Designing a minibinder against an NTF2 family protein

How can a small helical protein grip a surface where greasy and charged side chains lie side by side? The site on this nuclear transport factor 2 family protein from Actinomycetota is largely β-strand, with valines and tyrosines among arginines and acidic residues. A binder has to cover the nonpolar parts while leaving the charges partnered or open to water.

Target sequence: MTDKDSPDALREMIERYNDAWNRQDVDAIVSMHAPDFVFHNWTANERVEGDAVREHLDGIFRNTPSLHFTGRRLYARDGLVVSEWTARAERDGQLLEWDGVDVFPFEDGLIKRKDVYSSSHAPRTRDEEKSGPGRQ

Starting binder, 76 residues: DDDRFRRRALEIFKFAARLLFRADGGISDDDRRQLRRGLRFFRNQPDTDDPELERIKEQGTPLLEEVLERVERRDQ

Here is the predicted structure of the unmutated complex.
């Protein structure tokens, strides 16, 4: 008897969401977003919303097909989930690993926002902003 | 160096985010001091030519202030 807005339901939804990221299933990812969803990667200085979200996800997975997230801790309460993770990817023959945290406010059982903060990335040029560590 | 700044900033962000979920009420005086140290850390960073580092310095304050506001409401 789980309420869709309960902490357990929200935790389960973010676990599915993170699994969809690791399957690179853009349709599954977008299906969990609220209609006015905003993606904001603060470390990458990147904010995307509306119809651009799907294209952005397609780009991430096309440019970094090896991207994989391992969950570390997940906290859920009061319509909010915080997900701590470690990411791995291969870029230009180098294995990269970095940590991050996502903050997920919910609205009506759907993800309203994803705010991403991550620890470290290889230095980026302007040409490299489209694909790189920390673009979750 | 830049990598150390980024790692420290993330530790501060993770700490602040975890405090949003302390449903058992109140943060300790030590937690409040650590949040305020986080604010000072961002404010005291030297200026750089790297726009991303400058943005990280600016973005840390809103998260920490949000946490402090929520904790104060909860403690009422």
């Amino acid at each position: 008897m789980t309420d869709k807005d309960s902490p357990d339901a929200l935790r389960e939804m973010i676990e599915r969401y993170n699994d969809a990221w690791n399957r690179q299933d853009v349709d599954a990812i977008v299906s969990m977003h609220a209609p006015d969803f905003v993606f904001h990667n603060w470390t990458a200085n990147e904010r995307v919303e509306g119809d651009a979200v799907r294209e952005h996800l397609d780009g991430i997975f096309r440019n970094t097909p090896s991207l994989h997230f391992t969950g570390r801790r997940l906290y859920a309460r009061d319509g909010l989930v915080v997900s701590e993770w470690t990411a791995r990817a291969e870029r230009d023959g180098q294995l990269l690993e970095w940590d991050g945290v996502d903050v997920f406010p919910f609205e009506d059982g759907l993800i309203k926002r994803k705010d991403v903060y991550s620890s470290s990335h290889a230095p980026r040029t302007r040409d490299e902003e489209k694909s790189g560590p920390g673009r979750q | 160096d830049d990598d150390r700044f980024r790692r420290r900033a993330l530790e501060i962000f993770k700490f602040a985010a975890r405090l949003l979920f302390r449903a058992d009420g109140g943060i300790s005086d030590d937690d409040r001091r650590q949040l305020r140290r986080g604010l000072r850390f961002f404010r005291n960073q030297p200026d750089t030519d790297d726009p991303e580092l400058e943005r990280i310095k600016e973005q840390g304050t809103p998260l920490l202030e949000e946490v402090l506001e929520r904790v104060e409401r909860r403690d009422q």

All structures and outcomes here come from computation, not from laboratory measurement. Mutations always refer to the binder, and each candidate is built on and compared with the best design so far. At first that is the starting binder, which the model cannot place reliably on the target.

Q: What does R7V+K14R do?

A: It is predicted to bind worse and is dropped. In helix 1, one positive charge gives way to valine and a lysine becomes arginine. There is still no dependable pose, so contacts offer no explanation.

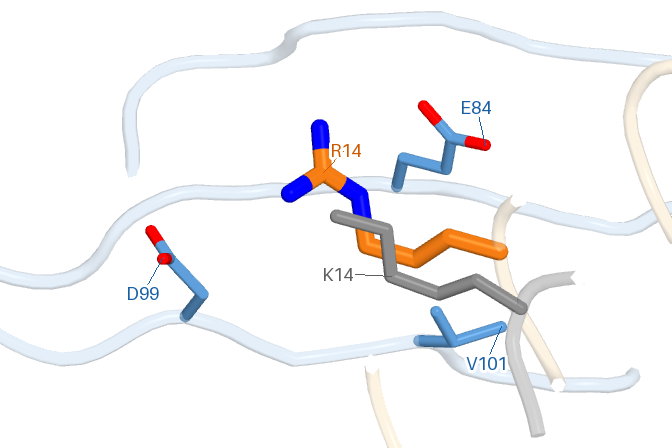
K14R near target E84, D99 and V101, with the old side chain gray, the new one orange and target residues blue. The close-ups each come from a single predicted structure, whose polar contacts are dashed; the text goes by what most predictions agree on, which may be fewer bonds.

Q: And K14R by itself?

A: Predicted binding is again worse, and the starting binder stays. Arginine keeps the charge and offers more hydrogen-bond donors, but this alone does not settle the binder on the target.

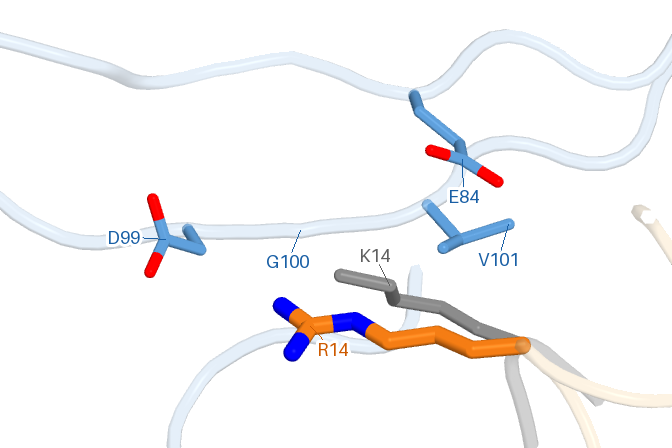
K14R with target E84, D99, G100 and V101.

Q: How does K14N+E52N+R55E fare?

A: This candidate is also predicted to bind worse and is set aside. Helix 1 loses a positive charge, while helix 3 loses an acid at 52 and reverses its charge at 55. With the pose still uncertain, the cause is unclear.

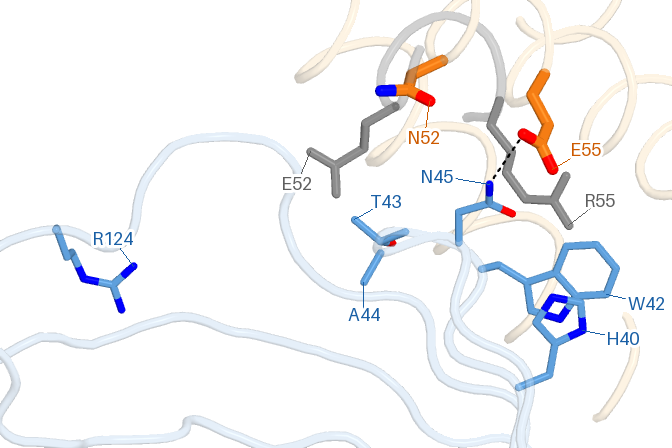
R55E and E52N near target W42, T43, N45 and R124.

Q: What comes of K14R+F21V+R55N?

A: It is predicted to bind better and becomes the best design so far. A credible pose now appears. In helix 1, R14 rests against target E84, and V21 nestles among target Y75, R77, L80 and V82. In helix 3, N55 hydrogen-bonds to the backbone of target T43. A compact valine may fit where phenylalanine is too bulky, and asparagine suits an exposed backbone. Since K14R alone was unhelpful, the gain presumably needs at least one of the other mutations.

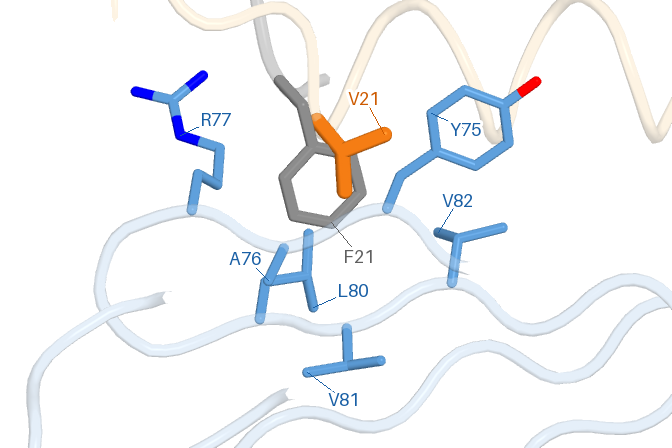
F21V among target Y75, R77, L80 and V82.

Q: What is the effect of R70A?

A: The model predicts better binding, and the mutation is kept. R70 in helix 3 lies close to target R113, another positive charge, whereas alanine makes no lasting contact. Relief of repulsion is the likely benefit.

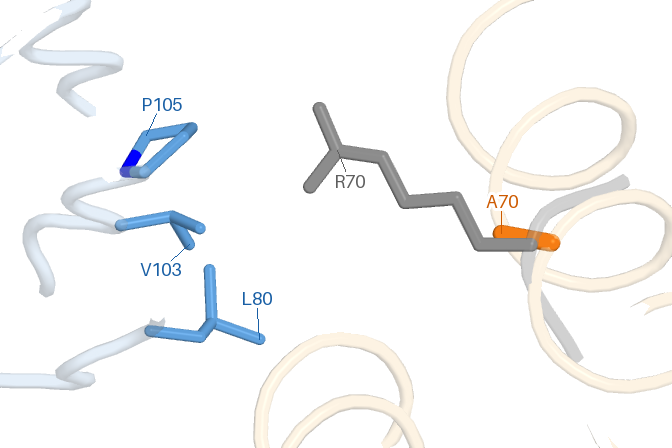
R70A with target L80, V103 and P105.

Q: What happens with F13K+A17S+L20R?

A: Predicted binding is far worse, and the candidate is discarded. Beforehand, F13 lies on target Y117, A17 touches target V82, and the backbone of L20 hydrogen-bonds to target R77. Afterward there is no reliable pose. Putting polar and charged groups along this nonpolar face of helix 1 probably makes it costly to bury, though the mutations cannot be judged separately.

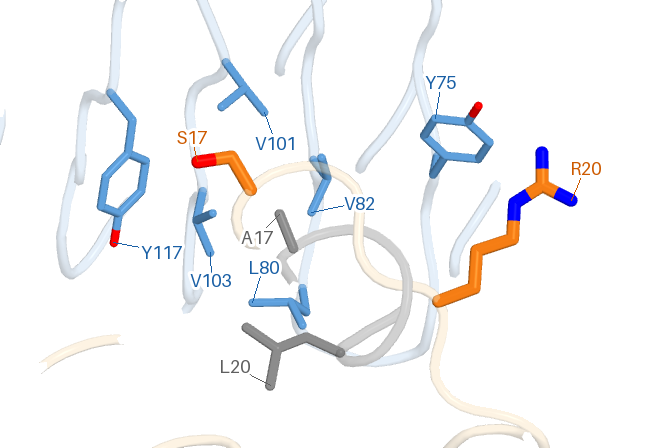
A17S and L20R laid onto the earlier pose, near target L80, V82, V103 and Y117.

Q: Where does A17F+N55H+E66W lead?

A: It too is predicted to bind far worse and is not kept. The pose dissolves, taking with it A17's contact with target V82 and N55's hydrogen bonds to the backbone of target W42 and T43. E66 had no stable contact to lose. Phenylalanine may crowd the space that alanine fills, or histidine may fit the backbone poorly.

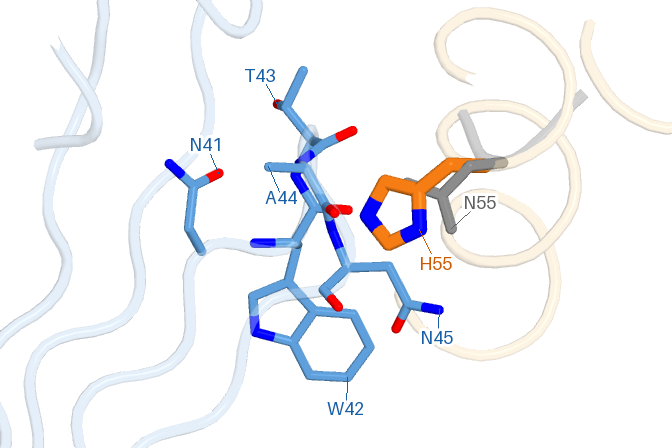
N55H laid onto the earlier pose, beside target W42, T43 and N45.

Q: How about L10M+E52Q+Q59A?

A: This combination is predicted to bind far better and is carried forward. In helix 1, M10 covers the same target residues as leucine: D99, G100, S118 and S119. In helix 3, Q52 touches target S120, where glutamate hydrogen-bonded to the backbone of target H121. A59 keeps glutamine's contact with target W42 and adds T43.

Elsewhere, binder R6 gains a hydrogen bond to the backbone of target S119, and binder F13 and N55 pack against target T43. N55 loses its backbone hydrogen bonds, and R14 leaves target V101. The smaller alanine may let helix 3 sit closer, but no single mutation can take the credit.

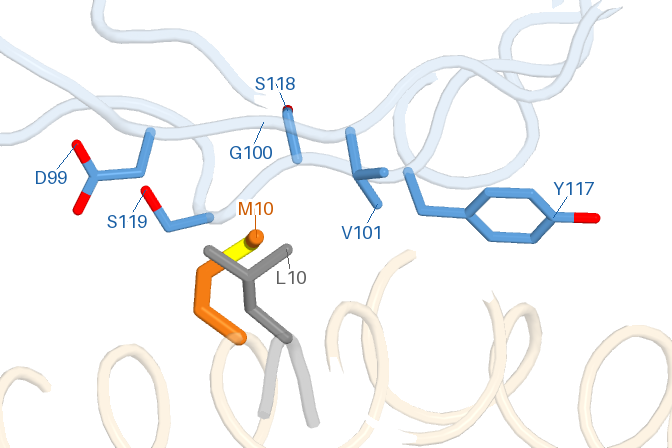
L10M with target D99, G100, S118 and S119.

Q: What does R6H+R22K change?

A: The prediction is worse binding, so both arginines stay. H6 in helix 1 touches target S119 and S120 but lacks arginine's hydrogen bond to the S119 backbone. In the following loop, K22 bonds through its backbone to target R77, which R22 only grazes. Histidine's shorter reach may outweigh that gain.

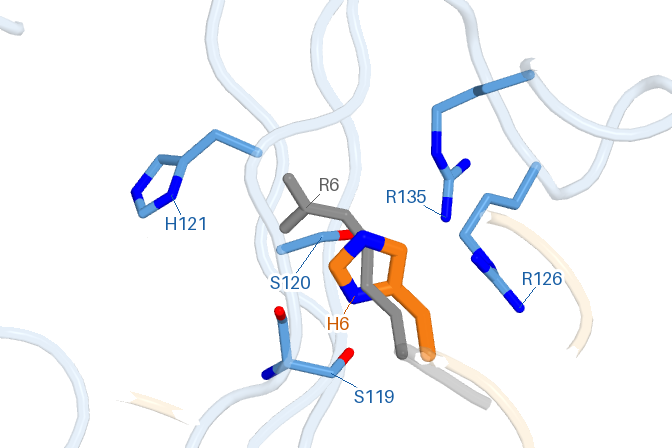
R6H near target S119, S120 and H121.

Q: Does D30E matter?

A: Predicted binding is essentially unchanged, and D30 is retained. Neither acid at this helix 2 position holds any contact with the target, so an extra methylene has little to act on.

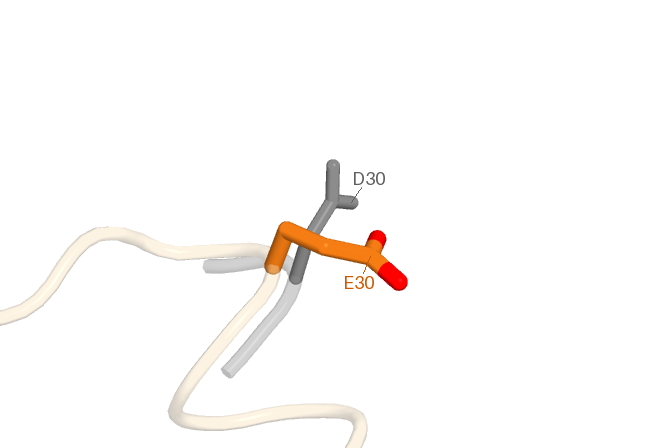
D30E, with no target residue close enough to be drawn.

Q: What follows from E54Q+P62A?

A: The pair is predicted to bind better and joins the best design so far. Position 54 stays clear of the target, and A62 touches target W42 as proline does. Binder M10 adds target V101 and N55 regains its bond to the target T43 backbone, while R6 loses its bond to target S119. Alanine restores a backbone NH that proline lacks and may steady helix 3, although E54Q could also contribute.

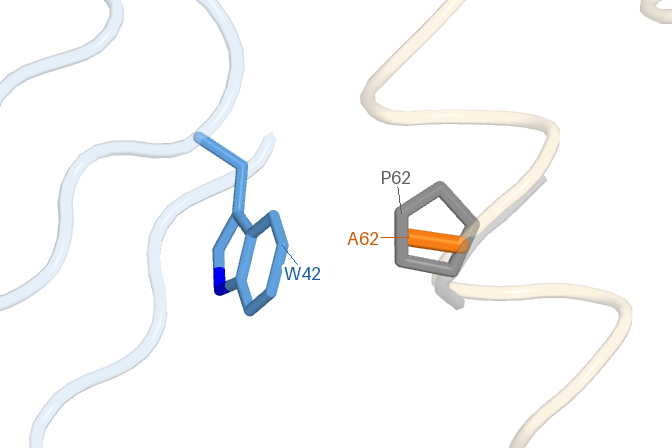
P62A beside target W42.

Q: How does N55H+L63A compare?

A: Far worse binding is predicted, and neither mutation is adopted. H55 touches target T43 and N45 but lacks asparagine's hydrogen bond to the T43 backbone. A63 still meets target Y117, with less nonpolar surface than leucine offers. Binder D24 also loses its salt bridge to target R77, and A59 leaves Y117. Both the missing bonds and thinner packing could be responsible.

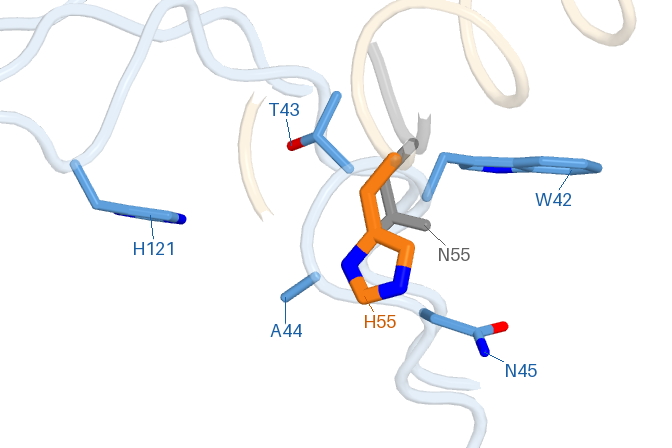
N55H with target W42, T43 and N45.

Q: What about R14Q+L20S+N55R?

A: This candidate is predicted to bind far worse and is dropped. No trustworthy pose remains. Glutamine cannot form R14's salt bridge with target D99, serine is a poor substitute for L20 against target V103, and arginine is much longer than the N55 that bonds to target T43. Their separate costs are unknown.

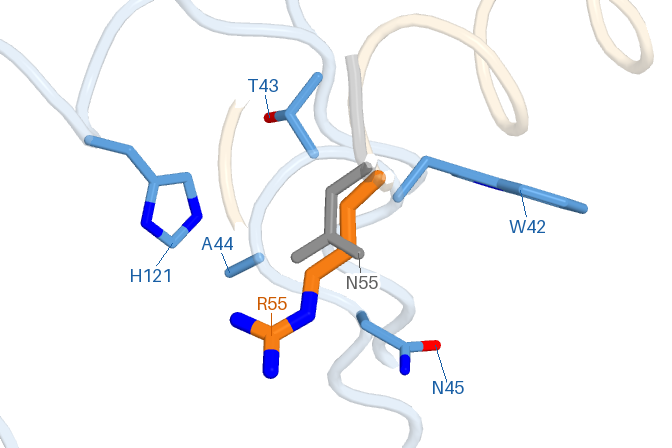
N55R laid onto the earlier pose, near target W42, T43, N45 and H121.

Q: What does R74A bring?

A: Binding is predicted to stay about the same, and R74 remains. Alanine removes a helix 3 charge close to target R77 and makes no contact itself. Binder R6 gains a bond to the target S120 backbone, while R22 loses its backbone bond to R77. Removing a like charge does not always pay.

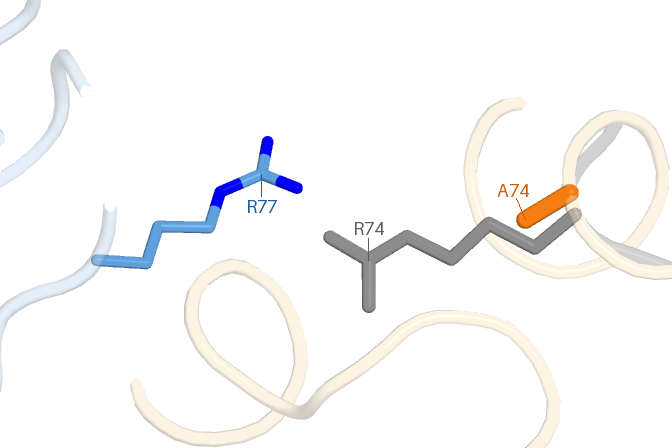
R74A near target R77.

Q: How does R14F+L63F turn out?

A: The model sees little difference in binding, so the pair is not taken up. F14 gives up the salt bridge to target D99, keeps its contact with E84 and adds V101. F63 extends from target Y117 to V103. Meanwhile binder V21 leaves target L80, A59 leaves Y117, and N55 loses its T43 hydrogen bond. New nonpolar packing may roughly offset these losses.

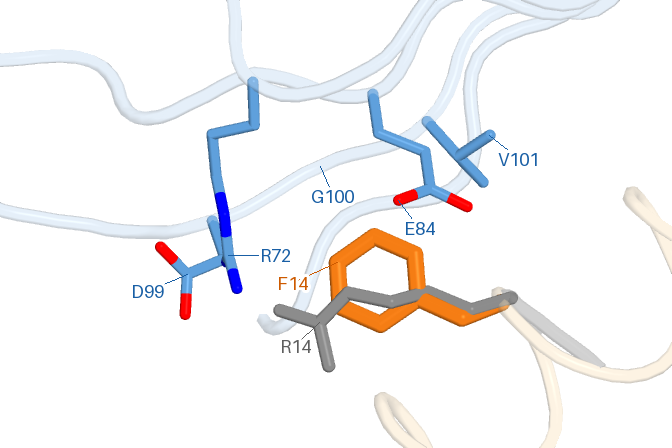
R14F with target E84, D99 and V101.

Q: And E66R?

A: Predicted binding hardly moves, and E66 stays. Glutamate in helix 3 only brushes target Y117, whereas arginine forms a salt bridge with target D115. That pairing may gain little over leaving both charges in water.

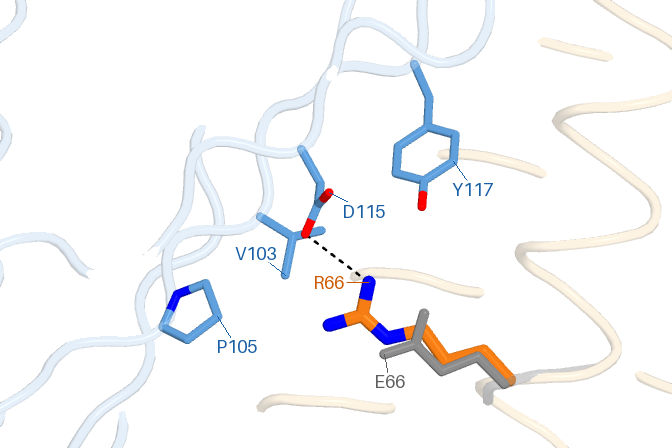
E66R near target D115 and Y117.

The best design overall carries L10M+K14R+F21V+E52Q+E54Q+R55N+Q59A+P62A+R70A. It is predicted to bind far better than the start, with a confidently modelled interface.

Final binder: DDDRFRRRAMEIFRFAARLLVRADGGISDDDRRQLRRGLRFFRNQPDTDDPQLQNIKEAGTALLEEVLEAVERRDQ

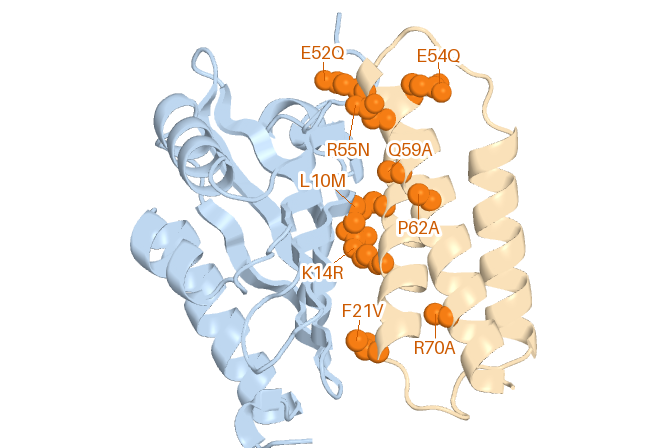
The final complex, with the target pale blue, the binder pale orange and side chains that differ from the start as orange spheres.

Q: What does this target want from a binder?

A: The predictions favor a nonpolar helix 1 face against the target's strands: M10 near V101, F13 on Y117, a small A17 on V82, L20 on V103, and a compact V21 between Y75 and L80. Charged partners border it, with binder R14 pairing with target D99, R18 with target E84, and D24 with target R77.

On helix 3, the predictions favor alanines at 59 and 62 against target W42, a sizable nonpolar residue at 63 on target Y117, and neutral amides at 52 and 55 for the target's H121 and T43 backbone. They argue against positive charge at 70, near target R113. Polar replacements along the helix 1 face, bulk at 17, and histidine or arginine at 55 also look best avoided, though that evidence comes from combined mutations.